Design review: an antibody Fv against Cellulosilyticum MazG

Target, MazG nucleotide pyrophosphohydrolase from Cellulosilyticum (possibly a single domain): MGLVELYQSYSEINRDYMTFIEETVSIDFKNNQPEEILQLLTQAKKGFEELIAASNEIELREADETNFKDLKYLLVDALFLAIDLLDFYKAGEEGRFKMRVLNHLNKKRRAEMFNEANQMGCPIKQM

Starting Fv: VH: EVKLVESGGGLVKPGGSLKLSCTASGIDFSYSSFSWVRQIPEKRLEWVASISLTGTTDYPDSVKGRFTISRDNVRNILYLQMSSLRSEDTALYYCARSFSLDYWGQGTLVTVSS VL: DIVMTQAAFSNPVTLGTSASISCRSTKSVLSSIGLYFFYWYLQKPGQSPQLLIYQGSKRESGVPDRFSSSGSGTDFTLRISRVEAEDVGVYYCAQSRYIPYTFGGGTKLEIK

A model of the two together, with the target as the first chain:
Amino acid sequence: MGLVELYQSYSEINRDYMTFIEETVSIDFKNNQPEEILQLLTQAKKGFEELIAASNEIELREADETNFKDLKYLLVDALFLAIDLLDFYKAGEEGRFKMRVLNHLNKKRRAEMFNEANQMGCPIKQM
Amino acid sequence: EVKLVESGGGLVKPGGSLKLSCTASGIDFSYSSFSWVRQIPEKRLEWVASISLTGTTDYPDSVKGRFTISRDNVRNILYLQMSSLRSEDTALYYCARSFSLDYWGQGTLVTVSS
Amino acid sequence: DIVMTQAAFSNPVTLGTSASISCRSTKSVLSSIGLYFFYWYLQKPGQSPQLLIYQGSKRESGVPDRFSSSGSGTDFTLRISRVEAEDVGVYYCAQSRYIPYTFGGGTKLEIK
């Protein structure tokens, strides 16, 4: 798996995962079955763990080192979000779940605005 | 219990502007995402805007650059600013919660006619 | 853009019998996490649309269990067992997997 393919896999999983957790928060957990929320968060956690493991197999050129570090940060950040959300949900701490999601989304939004303002691309655009 | 109420519709000439409002009660507004959906009476539904709980917005190409969705988390009001209106924008405009659109308002009618 | 296709009319049904409404999308709405970003809405005469089914097959709160939905990512069927008079209206399918989010043209359910 190359760096571009790793980023594409991250982006696809992360998009769908973020859509699910934002929806869950937006409807205030109204219609989700507890088992399903736990299963989907566990699947997301496993998916990001597998991508982190795959990242250790990538041969890097010096030109790719910054993009790889950025992607590794995104993978670890997504994994910790899944771990935190699992823990909060299992503990019945829906308020902390919501706040954790909001804080994560705000961080992503600010990072995207900063990158666009400084003409920094995502790793896939630079490859 | 949950209530979404649109207002601000009316008659506007082509090229004109309108600002729609949607007031929300019975929900945790600051932690919800919202959409605007429009309908030609008894015809197709068309998504026209969404805003995330952090203010990230999305639009179809048909309204991008002319419509702006925004939110006031203090007053629990969702807005749709419409400009450069065209006759094909004539529709009943609904606000709705979340990506699943699990609650809808009653709609406010926008008529664009010379 | 993803096109959601429905027939404009179902066959008229007798009260108490079953009805089926189909929807086809031009691209799979199955997510990478195993969920369908697919929905059914009912618009009763003179009312706003109301959510019936989310995530492809799950009933919204308050929707009777005589409504069910199944699908394969591109083809979905809403089934209504024991149709009642209050089921009359237009049924819309929709997807939120891809921007722009899109609705089907609606299928009108009529009672014989």
């Amino acid at each position: 798996m190359g760096l571009v393919e790793l980023y594409q896999s991250y982006s696809e999983i992360n998009r769908d995962y973020m859509t699910f957790i934002e929806e869950t928060v937006s409807i205030d957990f109204k219609n989700n079955q507890p088992e399903e929320i736990l299963q989907l968060l566990t699947q997301a956690k496993k998916g990001f763990e597998e991508l982190i493991a795959a990242s250790n197999e990538i041969e890097l050129r010096e030109a790719d080192e910054t993009n790889f570090k950025d992607l590794k940060y995104l993978l670890v950040d997504a994994l910790f979000l899944a771990i935190d959300l699992l823990d909060f949900y299992k503990a019945g701490e829906e308020g902390r779940f919501k706040m954790r999601v909001l804080n994560h989304l705000n961080k992503k939004r600010r990072a995207e605005m900063f990158n666009e303002a400084n003409q920094m691309g995502c790793p896939i655009k630079q490859m | 219990e949950v209530k979404l109420v649109e207002s601000g519709g009316g008659l506007v000439k082509p090229g004109g502007s309108l600002k729609l409002s949607c007031t929300a009660s019975g929900i945790d507004f600051s932690y919800s995402s919202f959409s605007w959906v429009r309908q030609i009476p008894e015809k197709r539904l068309e998504w026209v805007a969404s805003i995330s709980l952090t203010g990230t917005t999305d639009y179809p190409d048909s309204v991008k650059g002319r419509f702006t969705i925004s939110r006031d988390n203090v007053r629990n009001i969702l807005y749709l600013q419409m400009s450069s209106l065209r006759s094909e924008d004539t529709a009943l405009y609904y606000c709705a919660r979340s990506f699943s659109l699990d609650y809808w308002g009653q709609g406010t009618l926008v008529t664009v006619s010379s | 853009d993803i096109v959601m296709t429905q027939a404009a009319f179902s066959n008229p049904v007798t009260l108490g019998t079953s009805a089926s409404i189909s929807c086809r999308s031009t691209k799979s709405v199955l997510s990478s996490i195993g969920l369908y970003f697919f929905y059914w809405y009912l618009q009763k005469p003179g009312q706003s649309p109301q959510l019936l089914i989310y995530q492809g097959s799950k009933r919204e709160s308050g929707v009777p269990d005589r409504f069910s939905s199944s699908g394969s990512g591109t083809d979905f069927t809403l089934r209504i067992s024991r149709v009642e008079a209050e089921d009359v209206g237009v049924y819309y399918c929709a997807q939120s997997r891809y921007i722009p989010y899109t609705f089907g043209g609606g299928t009108k359910l009529e009672i014989k």

The site is mostly helical. One target stretch runs from Glu12 to Ile27, rich in acidic residues, and leads into a loop bearing Lys30 and Asn31. The heavy chain (HC) covers Glu22, Glu23 and Ser26 and reaches a largely hydrophobic patch formed by Val25, Met99, Leu102 and Leu105. The light chain (LC) lies over Asp16, Phe20 and Leu40, and both chains meet the loop.

Antibody residues carry HC or LC and are numbered sequentially along each chain; residues without a prefix belong to the target. All structures here, and all verdicts on whether binding rises, falls or holds, come from computation rather than measurement.

Step 1. LC Leu35 to Val ranks level with the starting design. Leucine, in CDR-L1, rests against Phe20 and Leu40, while the shorter valine reaches only Leu40. HC Leu53 also loses touch with Leu105. Full coverage of Phe20 from this position appears dispensable, but nothing is gained, and the start remains the working design.

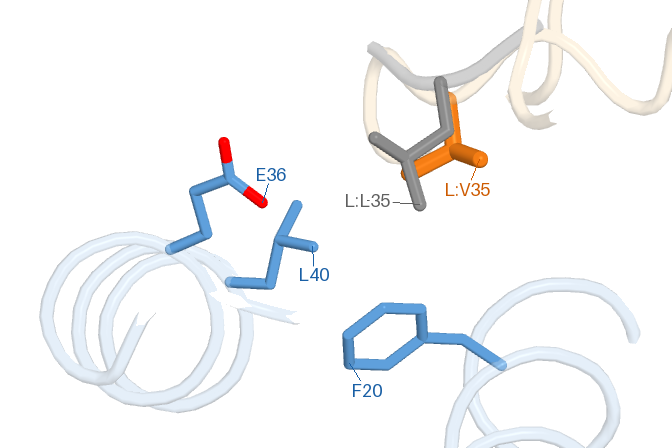
LC Leu35 to Val beside target Phe20, Glu36 and Leu40, with the old side chain gray, the new one orange and target residues blue. These views use one predicted model apiece and draw its polar contacts as dashes; the text counts only contacts that most of the models share.

Step 2. HC Arg97 to Trp is predicted to be severely damaging. This CDR-H3 arginine lies against Ile27, close to the like charge of Lys30. With tryptophan, the model cannot place the antibody reliably, so there are no new contacts to interpret. A rigid double ring may not fit where a flexible chain does. Arginine stays.

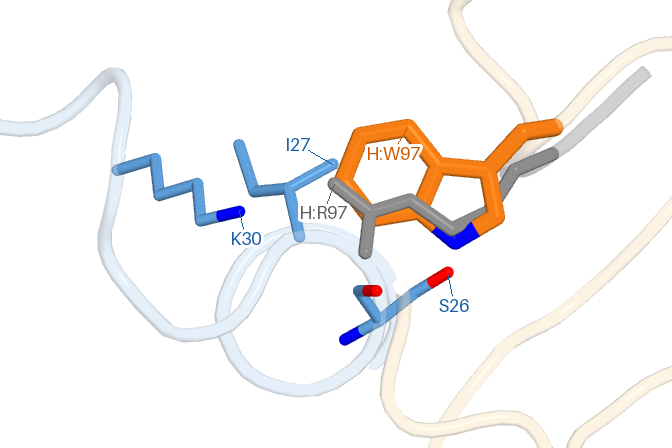
HC Arg97 to Trp, with target Ser26, Ile27 and Lys30.

Step 3. HC Leu53 to His scores far below the working design. From CDR-H2, leucine contacts Glu22, Val25, Leu102 and Leu105, and its backbone hydrogen-bonds to Glu22. Histidine only grazes Glu22 and the leucines, and the hydrogen bond is gone. A flat, polar ring seems a poor match for this greasy surface, and the change is dropped.

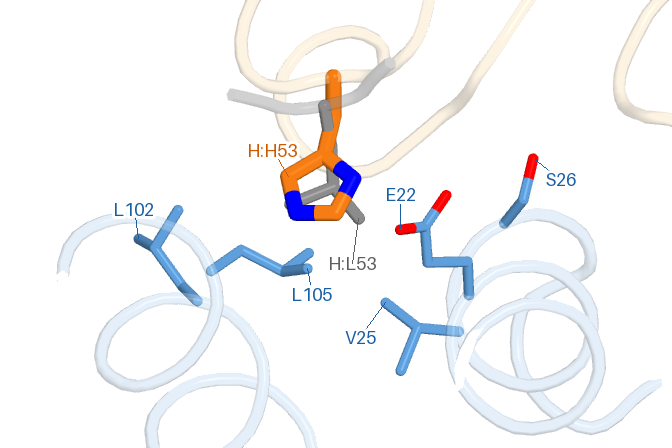
HC Leu53 to His, with target Glu22, Val25, Ser26, Leu102 and Leu105.

Step 4. HC Thr54 to Ser gives a better predicted binder. Threonine, also in CDR-H2, touches Leu105 and Asn106 and makes a backbone hydrogen bond to Arg109; serine keeps only Leu105. Elsewhere, LC Ile33 picks up Tyr17, and HC Tyr103 loses its hydrogen bond to Lys30. These contacts do not readily explain the gain, though shedding a methyl group may let the loop settle more comfortably. HC Ser54 enters the working design.

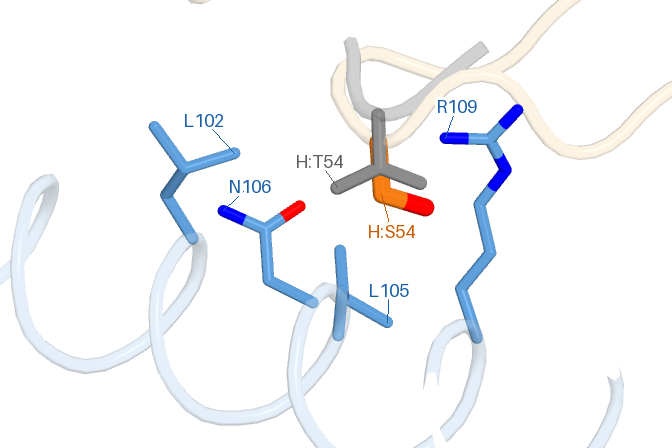
HC Thr54 to Ser, with target Leu102, Leu105, Asn106 and Arg109.

Step 5. LC Glu60 to Phe is predicted to be tolerated, with no clear benefit. The CDR-L2 glutamate forms a salt bridge with Lys30 and a hydrogen bond to Asn31, whereas phenylalanine simply leans on Asn31. The bridge from HC Asp102 to Lys30 also disappears, while HC Arg97 moves clear of that lysine and bonds to the Ser26 backbone. Charge pairing at Lys30 therefore looks replaceable. The working design keeps glutamate.

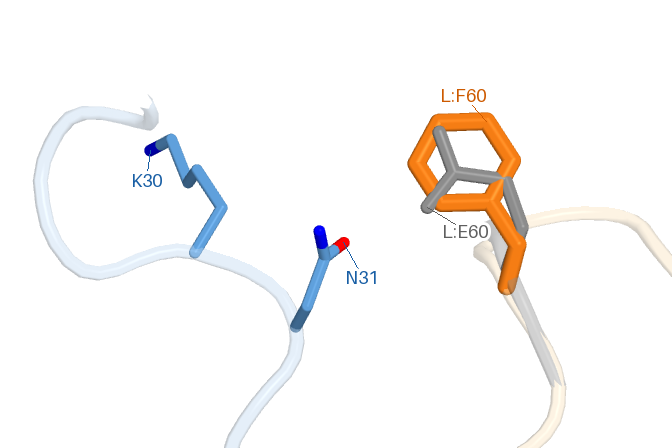
LC Glu60 to Phe, with target Lys30 and Asn31.

Step 6. HC Gly55 to Phe, HC Tyr103 to Val and LC Ser61 to Asp together leave the ranking about where it was. All three original residues only skim the target. The new phenylalanine lies against Arg109, the valine makes no lasting contact, and the aspartate just brushes Lys30 and Asn31. HC Ser33 loses its side-chain hydrogen bond to Ser26. These positions seem peripheral, although opposing effects could cancel. None of the changes is kept.

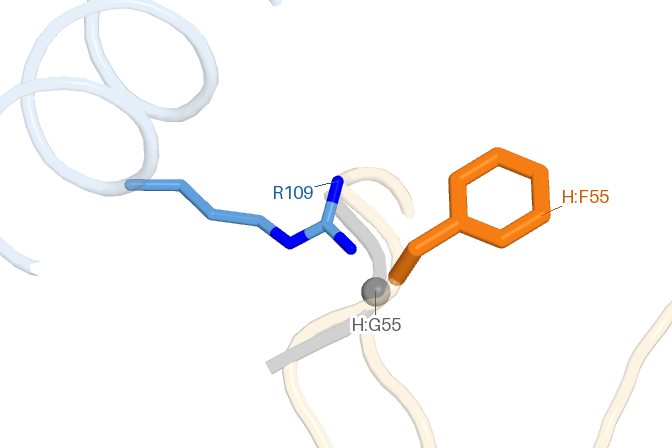
HC Gly55 to Phe, with target Arg109.

Step 7. With HC Ser54 to Leu, HC Phe99 to Tyr and LC Ser61 to Asn, the design ranks far worse. Leucine extends the contact from Leu105 to Leu102 and Asn106. In CDR-H3, tyrosine keeps the backbone hydrogen bond to Glu23 but gives up phenylalanine's packing against Thr19, Glu22 and Glu23. The asparagine remains marginal. Lost ring packing and crowding at HC position 54 are both plausible causes, and this step cannot separate them. The set is discarded.

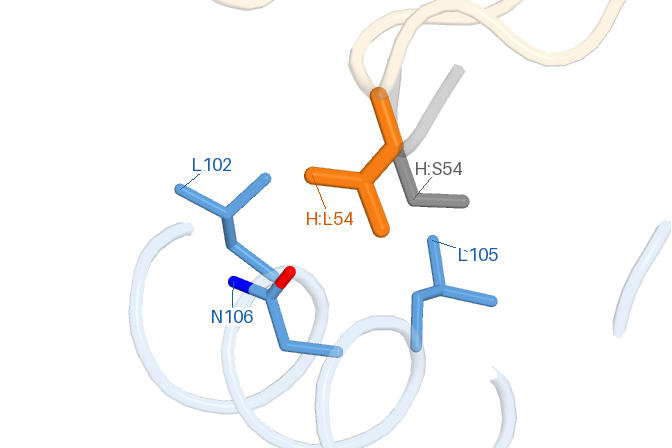
HC Ser54 to Leu, with target Leu102, Leu105 and Asn106.

Step 8. HC Ser54 to Lys underperforms badly in silico. Lysine touches Leu105 just as serine does, and LC Ile33 loses Tyr17, which hardly accounts for so large a drop. A long, positive side chain may sit poorly near the leucines and Arg109. Taken with the threonine and leucine variants, this suggests that the position prefers a small residue. Serine is retained.

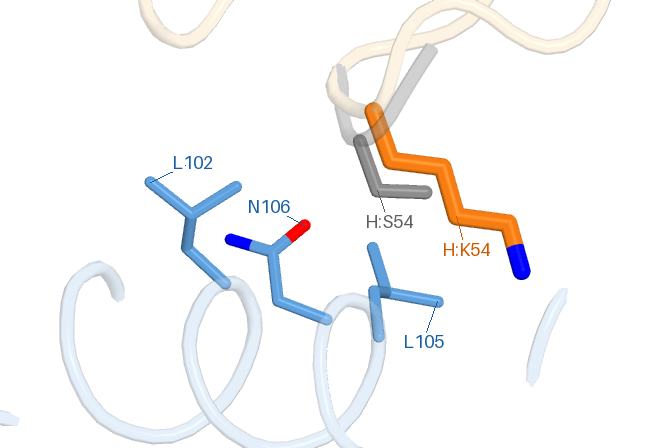
HC Ser54 to Lys, with target Leu102, Leu105 and Asn106.

Step 9. HC Tyr31 to Val makes a poorer predicted binder. The CDR-H1 tyrosine spreads across Val25, Lys98, Met99 and Leu102. Valine makes only glancing contact with Val25, Ser26, Lys98 and Leu102. Hydrophobic character alone is apparently insufficient without the reach and broad face of a ring. The working design is unchanged.

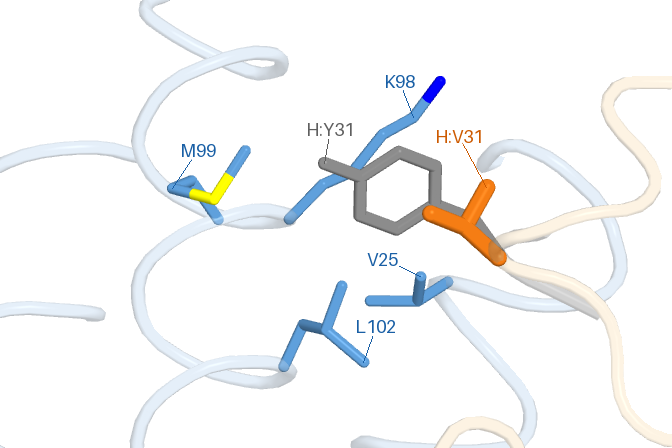
HC Tyr31 to Val, with target Val25, Lys98, Met99 and Leu102.

Step 10. HC Asp102 to Ala, LC Ser32 to Asp and LC Leu35 to Ile jointly score far below the working design. Beforehand, the aspartate pairs with Lys30, the leucine covers Phe20 and Leu40, and the CDR-L1 serine hydrogen-bonds to Asp16 and the Glu12 backbone. The variant yields no dependable complex. A new negative charge beside Glu12 and Asp16 is the likeliest culprit, since earlier steps tolerate a shorter LC residue 35 and loss of the Lys30 bridges, but it is not tested alone. All three are set aside.

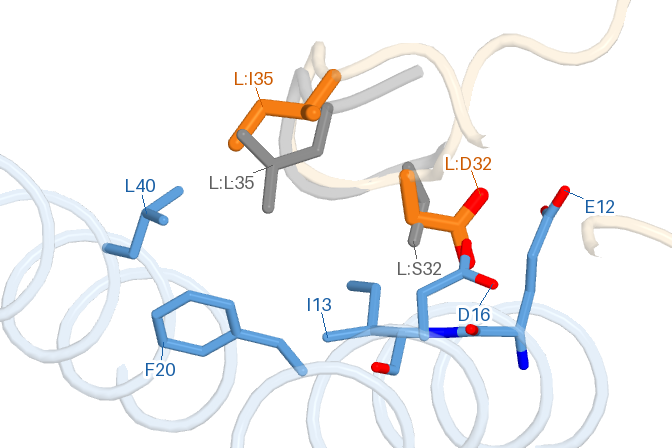
LC Ser32 to Asp and LC Leu35 to Ile, laid onto the earlier design's pose, with target Glu12, Ile13, Asp16, Phe20 and Leu40.

Step 11. HC Ser33 to Ala, HC Ser100 to Ala and LC Tyr54 to Arg are neutral as a group in silico. HC Ala33 keeps the backbone hydrogen bond to Ser26 without the side-chain one. HC Ala100 loses serine's bonds to Glu23, and the framework arginine contacts Asn31 as tyrosine does. HC Phe99 slips off Thr19 and the packing against Glu23, while HC Asp102 gains Ile27 and LC Gln55 bonds to Asn32. The new contacts may offset the losses, and neither hydroxyl seems essential in this setting. Nothing is carried forward.

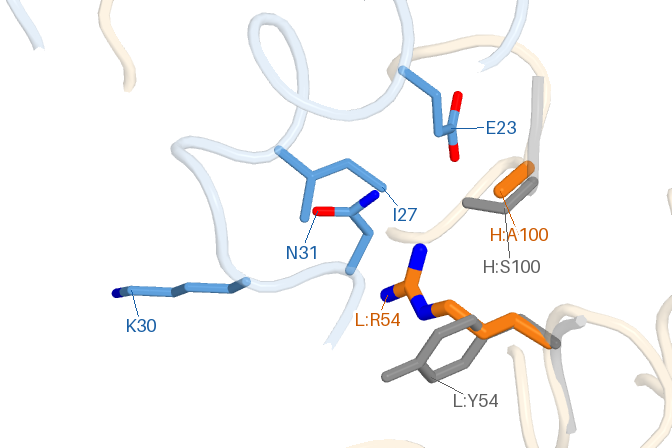
LC Tyr54 to Arg and HC Ser100 to Ala, with target Glu23, Ile27, Lys30 and Asn31.

Step 12. HC Ser32 to Leu ranks much worse. This CDR-H1 serine hydrogen-bonds to the backbone of Ser26, and with leucine no credible binding arrangement emerges. Leucine cannot make that bond and is probably too bulky so near the target's main chain. Serine stays.

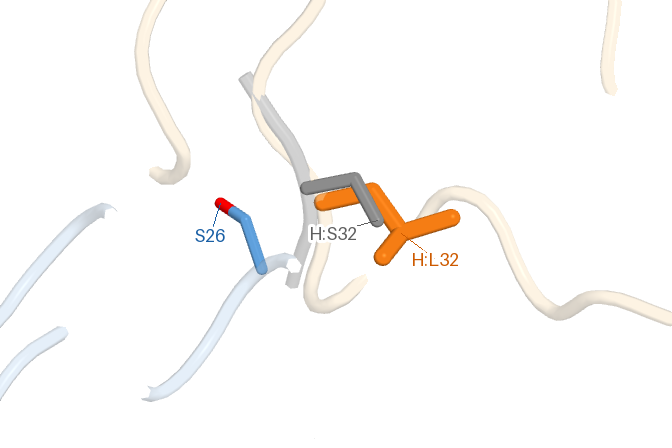
HC Ser32 to Leu, with target Ser26.

Step 13. HC Arg97 to Phe produces a far poorer predicted binder. The ring keeps the Ile27 contact and removes the like charge near Lys30, but the surroundings suffer. HC Asp28 loses its salt bridge to Lys98, HC Ser32 its bond to Ser26, and HC Phe99 its contact with Thr19, while HC Asp102 ends up near the negative Glu23. Since tryptophan also fares badly, arginine may help to organize the loops and balance nearby acids. It remains in place.

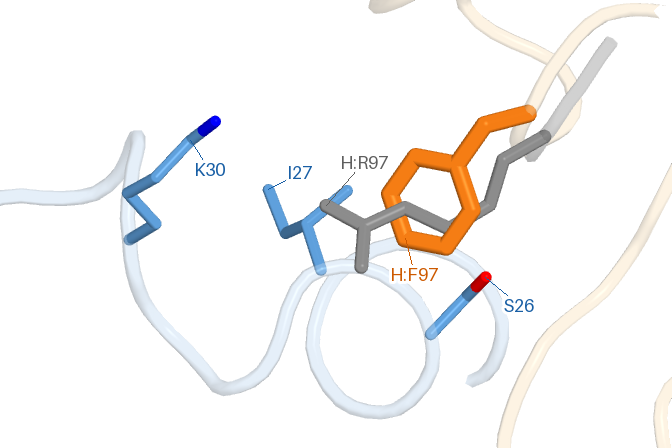
HC Arg97 to Phe, with target Ser26, Ile27 and Lys30.

Step 14. The combination of HC Tyr31 to Phe, HC Ser33 to Val and HC Leu53 to Ile outperforms the working design in silico. Phenylalanine preserves tyrosine's packing on Val25, Lys98, Met99 and Leu102. Valine trades a side-chain hydrogen bond for packing against Glu22 and Ser26, keeping the backbone bond to Ser26. Isoleucine lets go of Leu102 and Leu105 but holds Glu22 and Val25, and restores a backbone bond to Glu22 that the working design lacks. A snugger nonpolar fit may explain the gain, though no single change can be credited. All three are adopted.

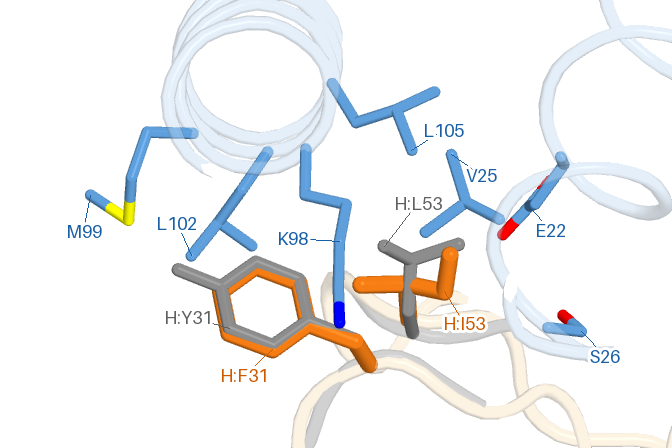
HC Tyr31 to Phe and HC Leu53 to Ile, with target Glu22, Val25, Ser26, Lys98, Met99, Leu102 and Leu105.

The best design carries HC Phe31, Val33, Ile53 and Ser54 with the original LC. It ranks far better than the start, and its interface is predicted with confidence. In this model, HC Ser54 also reaches Asn106 and makes the backbone bond to Arg109 seen with the original threonine.

Final Fv: VH: EVKLVESGGGLVKPGGSLKLSCTASGIDFSFSVFSWVRQIPEKRLEWVASISISGTTDYPDSVKGRFTISRDNVRNILYLQMSSLRSEDTALYYCARSFSLDYWGQGTLVTVSS VL: DIVMTQAAFSNPVTLGTSASISCRSTKSVLSSIGLYFFYWYLQKPGQSPQLLIYQGSKRESGVPDRFSSSGSGTDFTLRISRVEAEDVGVYYCAQSRYIPYTFGGGTKLEIK

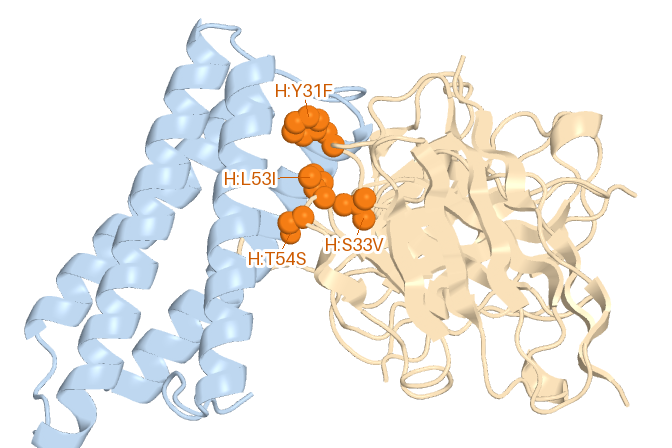
The whole final complex, with the target pale blue, the binder pale orange and side chains that differ from the start as orange spheres.

For this target, the predictions favor an HC that fits closely around Glu22 to Ile27 and the neighboring hydrophobic patch. That means an aromatic ring at HC 31, a branched aliphatic residue at HC 53, and small serines at HC 32 and HC 54, with valine at HC 33 as part of the best combination. In CDR-H3 they support keeping HC Arg97 and, less certainly, HC Phe99. LC Ser32 is worth preserving as a neutral hydrogen-bonding partner for Glu12 and Asp16.

The predictions allow more freedom at LC 35 and around Lys30 and Asn31, though changes there bring no clear gain. They argue against aromatics at HC 97, histidine at HC 53, a short side chain at HC 31, bulk at HC 32, long side chains at HC 54 and, tentatively, negative charge facing Glu12 and Asp16.